# Antibody design against a bacterial thioredoxin-like protein

The target was a bacterial thioredoxin-like fold domain-containing protein.

Target sequence: MIKVTLIRPDGCGHCKAVKNTLEDMKAEYPDIVVEEVDMVTKEGQEMVQKYGIMSSPGILINDEFFSMGGATKDQLKEKFDSLK

Starting antibody Fv, numbered sequentially along each chain: VH: DVQLQESGPSLVKPSQTLSLTCSVTGDSVTNLYWSWIRKFPGNRLEYMGFVFYSGSSEYNPSLKSRISITRDTSKNQYYLDLNSVTTEDTATYYCANSFFGYWGQGTLVTVSA VL: DIVLTQSPATLSVTPGNSVSLSCRASQSVYFLLHWYQQKSHESPRLLIKYVNQLQSGIPSRFSGSGSGTDFTLSINSVETEDFGMYFCQQAFEQPVTFGGGTKLEIK

In silico complex, binder last:
Amino acid sequence: MIKVTLIRPDGCGHCKAVKNTLEDMKAEYPDIVVEEVDMVTKEGQEMVQKYGIMSSPGILINDEFFSMGGATKDQLKEKFDSLK
Amino acid sequence: DVQLQESGPSLVKPSQTLSLTCSVTGDSVTNLYWSWIRKFPGNRLEYMGFVFYSGSSEYNPSLKSRISITRDTSKNQYYLDLNSVTTEDTATYYCANSFFGYWGQGTLVTVSA
Amino acid sequence: DIVLTQSPATLSVTPGNSVSLSCRASQSVYFLLHWYQQKSHESPRLLIKYVNQLQSGIPSRFSGSGSGTDFTLSINSVETEDFGMYFCQQAFEQPVTFGGGTKLEIK
Repeated sequence: MIKVTLIRPDGCGHCKAVKNTLEDMKAEYPDIVVEEVDMVTKEGQEMVQKYGIMSSPGILINDEFFSMGGATKDQLKEKFDSLK
Repeated sequence: DVQLQESGPSLVKPSQTLSLTCSVTGDSVTNLYWSWIRKFPGNRLEYMGFVFYSGSSEYNPSLKSRISITRDTSKNQYYLDLNSVTTEDTATYYCANSFFGYWGQGTLVTVSA
Repeated sequence: DIVLTQSPATLSVTPGNSVSLSCRASQSVYFLLHWYQQKSHESPRLLIKYVNQLQSGIPSRFSGSGSGTDFTLSINSVETEDFGMYFCQQAFEQPVTFGGGTKLEIK
């Protein structure tokens, strides 16, 4: 299972782009599960501080810091392939 | 404690590539992300970009066509390459860790003929 | 890009008096706003992260407040070691941006 966590505010444009990319990738990676954490909640603020998030969205893969501010399909693909 | 130190030339000619090294002790360049920031004459700070633990990088769009930030995990260093410099690239260059909690001491780079 | 406007550009103060420095964002950055101090010939030093979280080793006379677009750094009873530049920085959206700074100087 590939769990992708997006730590983001509501209405985040870069988050929408990442979600669209992940949806397109489900054909090749059918076990992707996307979870979203609202940045302004207690849980979200703790995650922002724990991982030093400096851009929306913060992106975790299997509960480990991956990126922030966005991710390309190639970046995600390289990471997902390393998990196989 | 984390320490960062910039090194490289203090004088670069226009059209050349500015290349700087940040040496890191007390932490690994494979943890989270590592940054370059510069301060222009007149006290304006500009974020330049990050290199992430994975080796991929994100750049300020204003620099994207001429910047590269890379790392060498065996030396625990990361690097700034800024191509095609002009006198407007004269600045003090800083490296910094995640959270910008630790900064290097900064290195002044002058771009002059 | 998110623009951070700091005011005033220069603030002259007699030591012992209290001051407030303003940072205004061009759009909401929520709580993702940090403050730095830079003295002459030194690197920037993180003072306050996430609006109001004082960094370890920073005197309690420093405090921060605000949310969304309007933020304030307050210094109670300014000491001579406090003179220098102060910058705000947003961590909400790439590219990360800094304010133009406020110079705190002796009156």

Every structure and every binding outcome here is a computed prediction, not a measurement.

## Round 1

We began by swapping light-chain phenylalanine 31 to tyrosine and glutamine 53 to leucine, and the design ranked worse than the starting baseline. In CDR-L1, Phe31 had rested against the target's Met39, Gln45 and Val48. Tyrosine kept Met39 but moved toward Val40, hydrogen-bonding to its backbone. Leu53, in CDR-L2, lost a faint contact with target Gln49. Perhaps the new bond did not repay the packing given up.

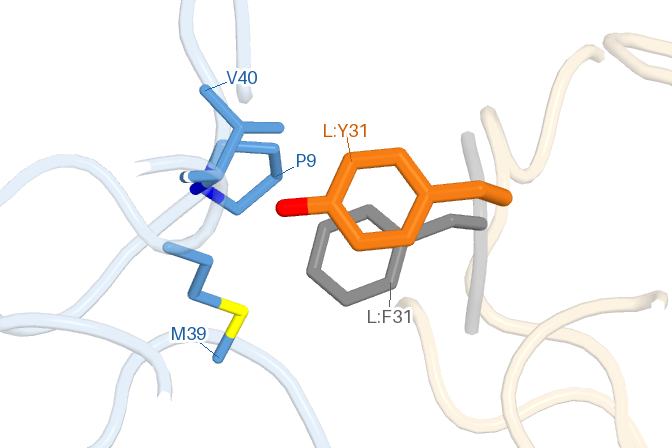
Light-chain phenylalanine 31 to tyrosine, with the old binder laid onto the new pose: old side chain gray, new one orange, and target Pro9, Met39 and Val40 blue. Dashes in these pictures mark polar contacts in a single prediction; the text goes by what most predictions agree on, which may be fewer bonds.

## Round 2

Heavy-chain tyrosine 33 to proline, with light-chain tyrosine 30 to phenylalanine, also ranked worse. Tyr33, in CDR-H1, had hydrogen-bonded to the backbone of target Gly52 and lain against Phe65 and Met68, while Tyr30 covered target Pro9 and Val40. The variant could not be placed reliably, but proline has neither the reach nor the hydroxyl for Tyr33's job.

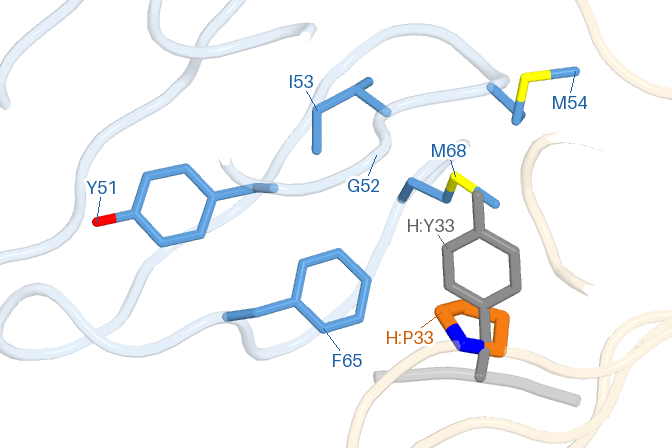
Heavy-chain tyrosine 33 to proline, near target Gly52, Phe65 and Met68.

## Round 3

Swapping light-chain tyrosine 30 to arginine and glutamine 53 to asparagine gave a design that ranked far worse. Its pose was uncertain, so we can only reason from the baseline. Target Pro9 and Val40 offer a nonpolar surface, which plausibly suits a flat ring better than a flexible, charged side chain.

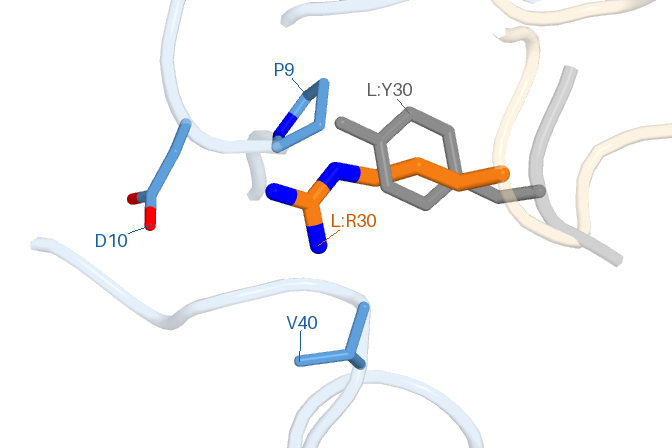
Light-chain tyrosine 30 to arginine, near target Pro9, Asp10 and Val40.

## Round 4

Next came heavy-chain tyrosine 33 to leucine and tyrosine 53 to methionine, a pair that ranked worse. Leu33 reached only target Met68. Met53, in CDR-H2, still lay against target Phe65 and Phe66, but lacked Tyr53's hydrogen bond to the Phe65 backbone. Neighboring contacts shifted too. Both tyrosines had bonded to the target's backbone, which suggests that hydrophobic bulk alone was a poor substitute.

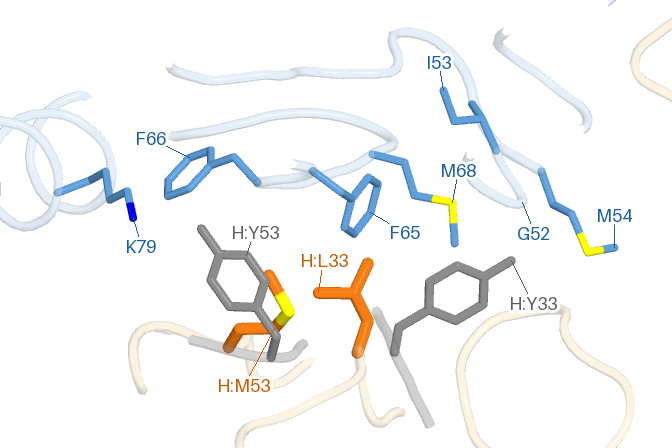
Heavy-chain tyrosine 33 to leucine and tyrosine 53 to methionine, near target Gly52, Phe65, Phe66 and Met68.

## Round 5

With heavy-chain tyrosine 33 to aspartate and phenylalanine 50 to glycine, the design ranked far worse. No dependable pose emerged. Phe50, in CDR-H2, had sat against target Met54 and Met68. Methionine sits comfortably against aromatic rings, so removing both rings and bringing in a charge probably left that patch poorly matched.

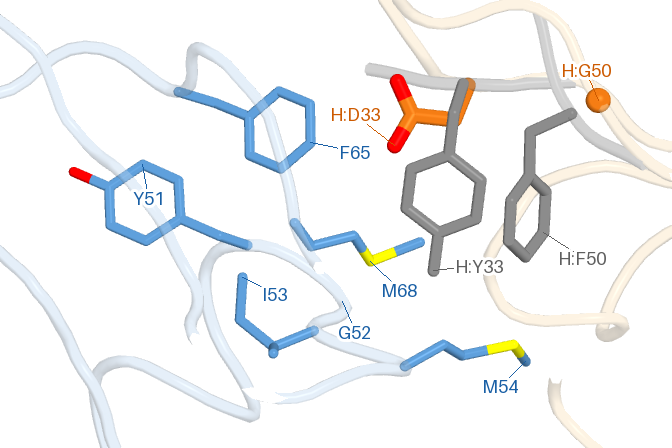
Heavy-chain tyrosine 33 to aspartate and phenylalanine 50 to glycine, laid onto the earlier design's pose near target Gly52, Met54 and Met68.

## Round 6

Heavy-chain tyrosine 53 to histidine and serine 56 to alanine left the ranking about level, and we kept the baseline. Histidine reproduced the hydrogen bond to the target's Phe65 backbone and the packing against Phe65 and Phe66. Ala56, like serine, only grazed target Gln75. Apparently another ring with a polar group could serve at position 53.

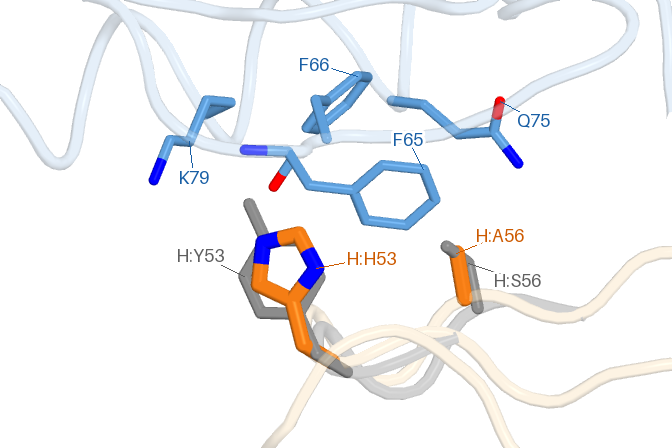
Heavy-chain tyrosine 53 to histidine and serine 56 to alanine, near target Phe65, Phe66 and Gln75.

## Round 7

We then tried heavy-chain phenylalanine 100 to leucine with light-chain tyrosine 30 to histidine, and it ranked worse. Phe100, in CDR-H3, had touched target Met54, which leucine did not reliably reach. His30 kept target Pro9 and bonded to the Asp10 backbone, but let go of Val40. Again, a new hydrogen bond came at the expense of packing.

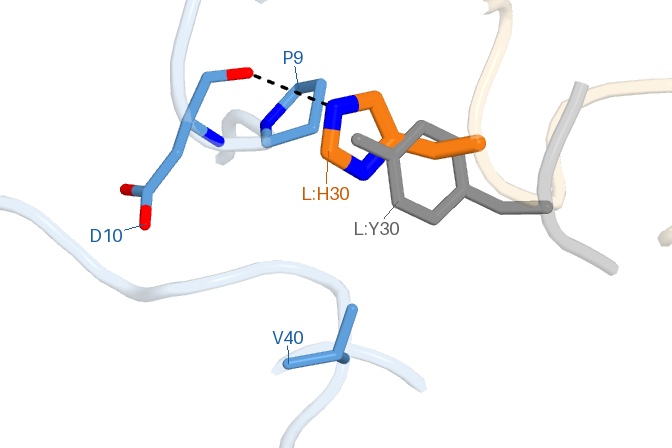
Light-chain tyrosine 30 to histidine, near target Pro9, Asp10 and Val40.

## Round 8

Heavy-chain tyrosine 53 to phenylalanine, paired with light-chain glutamine 53 to glutamate, ranked worse. The pose was too uncertain to read. Phenylalanine lacks a polar group for bonding to the target's Phe65 backbone, a possible cause, though the new charge near target Gln49 may have contributed.

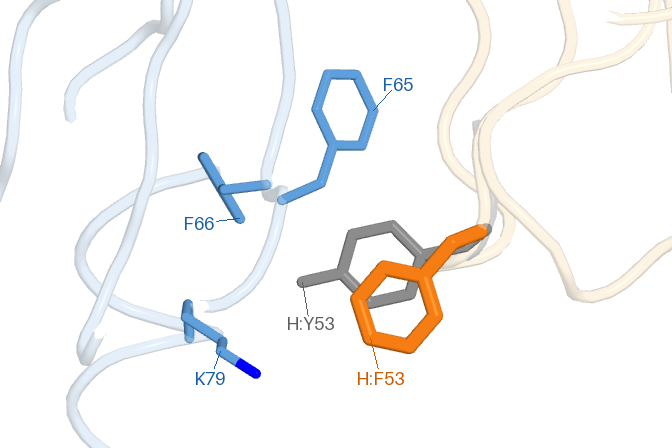
Heavy-chain tyrosine 53 to phenylalanine, near target Phe65 and Phe66.

## Round 9

After swapping heavy-chain phenylalanine 100 to methionine and light-chain valine 96 to leucine, we had another design that ranked worse. Met100 lost steady contact with target Met54, while the longer Leu96, in CDR-L3, settled against that residue, which valine had only brushed. This exchange does not clearly explain the decline.

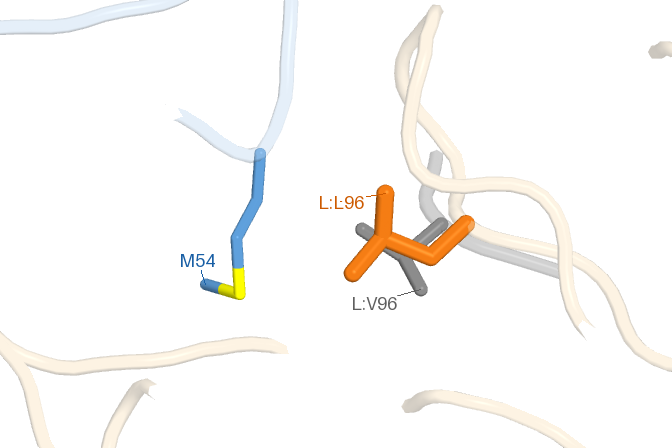
Light-chain valine 96 to leucine, beside target Met54.

## Round 10

Heavy-chain phenylalanine 100 to serine and light-chain glutamine 53 to glycine ranked about the same as the baseline, which stayed. Neither new residue made lasting contact, so the touches on target Met54 and Gln49 were gone. Both seem to have been dispensable here, which cautions us against blaming rounds 7 and 9 simply on losing Phe100.

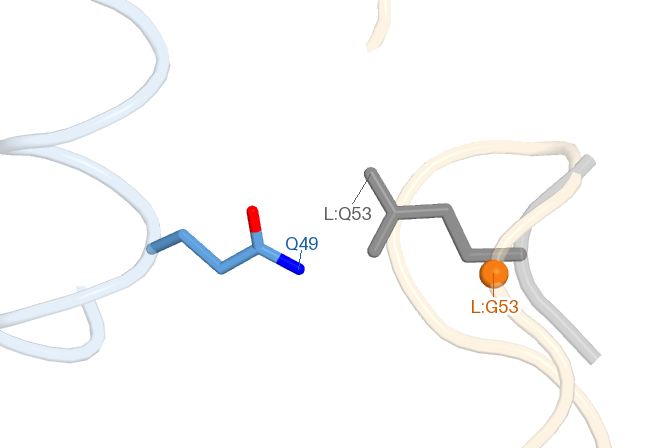
Light-chain glutamine 53 to glycine, near target Gln49.

## Round 11

The combination of heavy-chain phenylalanine 50 to glycine and serine 56 to glutamate ranked worse. Glycine left target Met54 and Met68 untouched, and Glu56 found no stable partner. The unchanged heavy-chain Tyr33 also lost its hydrogen bond to target Gly52 and its packing there and on Phe65. Phe50 may therefore have helped hold its neighbor in place.

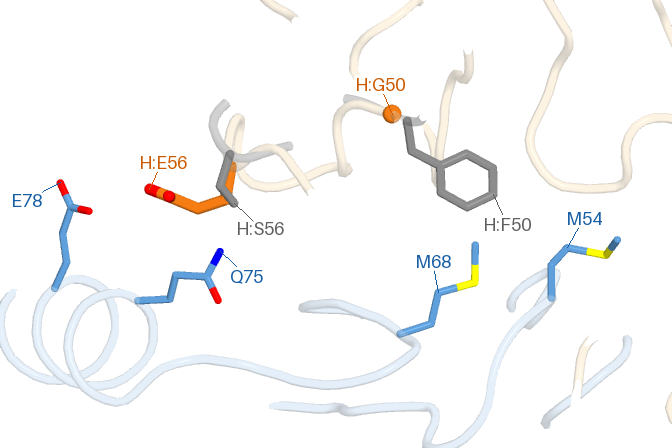
Heavy-chain phenylalanine 50 to glycine and serine 56 to glutamate, near target Met54, Met68, Gln75 and Glu78.

## Round 12

Heavy-chain phenylalanine 50 to histidine, alongside light-chain phenylalanine 31 to lysine, ranked worse. The prediction settled on no clear arrangement. Both swaps put polar groups where rings had met largely nonpolar target residues, Met54 and Met68 for Phe50, and Met39 and Val48 for Phe31. Either mismatch could have mattered.

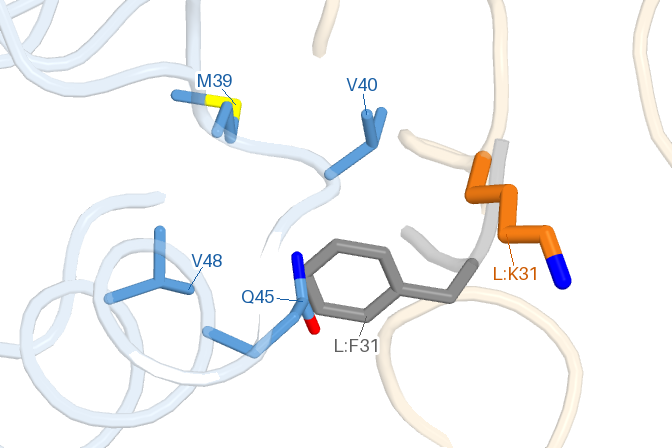
Light-chain phenylalanine 31 to lysine, near target Met39, Val40, Gln45 and Val48.

## Round 13

When heavy-chain tyrosine 53 to phenylalanine returned, now with light-chain tyrosine 30 to asparagine, the design ranked far worse. There was no trustworthy pose. The drop exceeded that of round 8, which shared the heavy-chain swap, hinting that a small amide was a poor cover for target Pro9 and Val40.

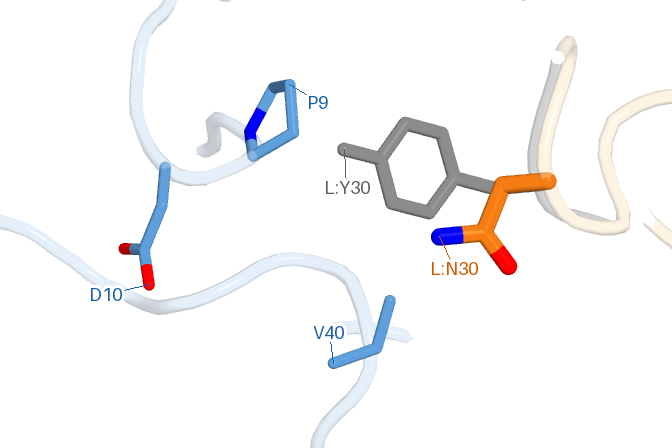
Light-chain tyrosine 30 to asparagine, laid onto the earlier design's pose near target Pro9, Asp10 and Val40.

## Round 14

Heavy-chain phenylalanine 52 to leucine, with light-chain valine 51 to isoleucine, ranked far better and became the baseline. In CDR-H2, Leu52 kept Phe52's contacts with target Phe65 and Met68 and added Ser67. Light-chain position 51 made no steady contact before or after.

Elsewhere, heavy-chain Ser56 and Glu58 gained hydrogen bonds to target Gln75 and Ser55, respectively, and the framework's Tyr47 met target Met54. Some packing was lost, including light-chain Tyr30 on target Pro9. The smaller leucine may have let its loop settle against the target's strand, though we cannot exclude an indirect effect of Ile51.

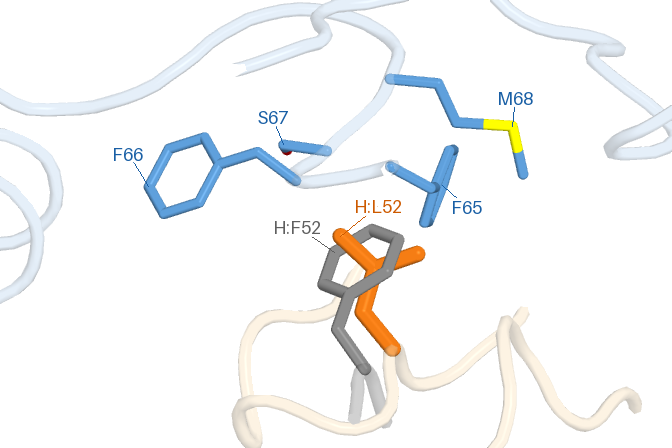
Heavy-chain phenylalanine 52 to leucine, near target Phe65, Ser67 and Met68.

## Round 15

From this baseline, we swapped heavy-chain leucine 52 back to phenylalanine and phenylalanine 99 to lysine, and the result ranked far worse. In CDR-H3, Phe99 had lain along target Lys50, Tyr51 and Gly52. Lysine kept the latter two and bonded to the backbone of Gln49 and Lys50.

Phe52 touched the same residues as leucine, yet the hydrogen bonds from heavy-chain Ser56 and Glu58 disappeared. That fits the idea that leucine helped seat the loop, although lysine's charge beside target Lys50 could also have hurt.

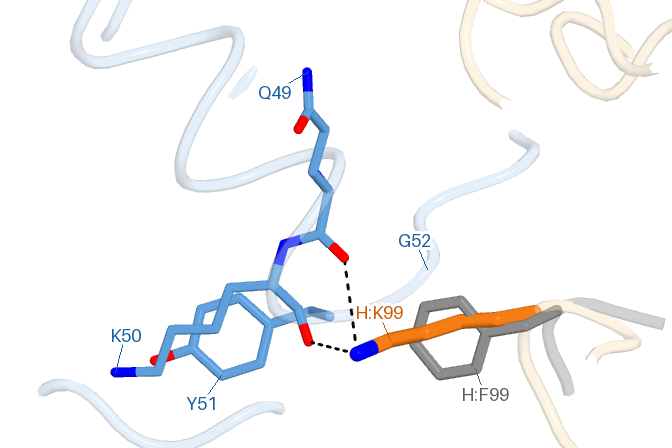
Heavy-chain phenylalanine 99 to lysine, near target Gln49, Lys50, Tyr51 and Gly52.

## Round 16

Light-chain leucine 32 to tryptophan and phenylalanine 92 to tyrosine ranked far worse. Leu32, in CDR-L1, and Phe92, in CDR-L3, had both leaned on target Met39, with Phe92 also reaching Pro9. The variant's placement was unreliable, but enlarging both side chains may have crowded this spot.

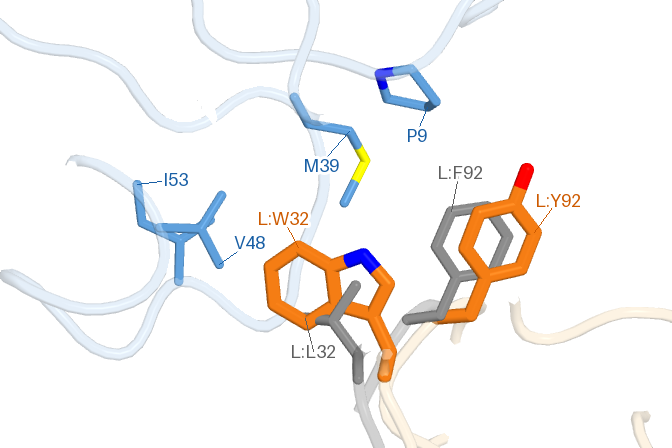
Light-chain leucine 32 to tryptophan and phenylalanine 92 to tyrosine, laid onto the earlier design's pose near target Pro9, Met39 and Val48.

## Round 17

Heavy-chain serine 98 to aspartate and phenylalanine 99 to glutamine ranked better, and both were carried forward. Gln99 stayed against target Gly52 and traded other packing for hydrogen bonds to the backbone of Gln49 and Lys50, at the end of a helix. Position 98 remained without steady contact. Heavy-chain Phe50 gained target Ser55, and light-chain Leu32 gained Val48.

Lysine had bonded to the same backbone in round 15, so those bonds alone did not guarantee a gain. A neutral amide may suit the site, but the accompanying swaps differed too.

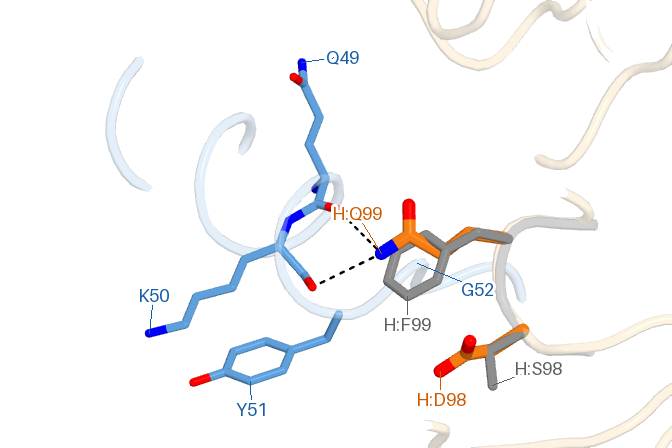
Heavy-chain phenylalanine 99 to glutamine and serine 98 to aspartate, near target Gln49, Lys50, Tyr51 and Gly52.

## What the target wanted

The best design came from round 17, ranked far better than the start, and had a confidently predicted interface. It carried heavy-chain Leu52, Asp98 and Gln99, and light-chain Ile51.

Final sequence: VH: DVQLQESGPSLVKPSQTLSLTCSVTGDSVTNLYWSWIRKFPGNRLEYMGFVLYSGSSEYNPSLKSRISITRDTSKNQYYLDLNSVTTEDTATYYCANDQFGYWGQGTLVTVSA VL: DIVLTQSPATLSVTPGNSVSLSCRASQSVYFLLHWYQQKSHESPRLLIKYINQLQSGIPSRFSGSGSGTDFTLSINSVETEDFGMYFCQQAFEQPVTFGGGTKLEIK

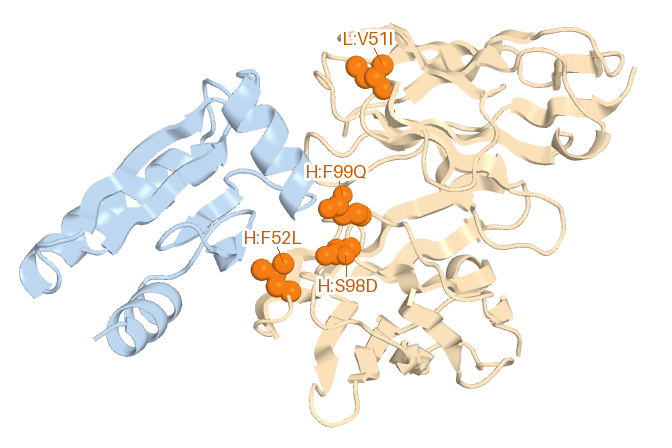
The whole final complex, with the target pale blue, the binder pale orange, and side chains that differ from the start as orange spheres.

Because swaps came in pairs, preferences at single positions remain inferences. On the heavy chain, the predictions favored hydrophobic cover for target Met54 and Met68, with tyrosine at 33, phenylalanine at 50 and the smaller leucine at 52. They also favored side chains that bond to the target's backbone: Tyr33 to Gly52, tyrosine or histidine at 53 to Phe65, and Gln99 to Gln49 and Lys50. Heavy-chain Ser56 and Glu58 added polar links to target Gln75 and Ser55.

On the light chain, the predictions favored keeping Tyr30, Phe31, Leu32 and Phe92 over the target's Pro9, Met39, Val40 and Val48. Heavy-chain 100 and light-chain 53 looked less essential, at least in the starting design. The changes to avoid were putting charges or small side chains in place of the central rings, removing the polar groups at heavy-chain 33 and 53, and adding bulk around target Met39.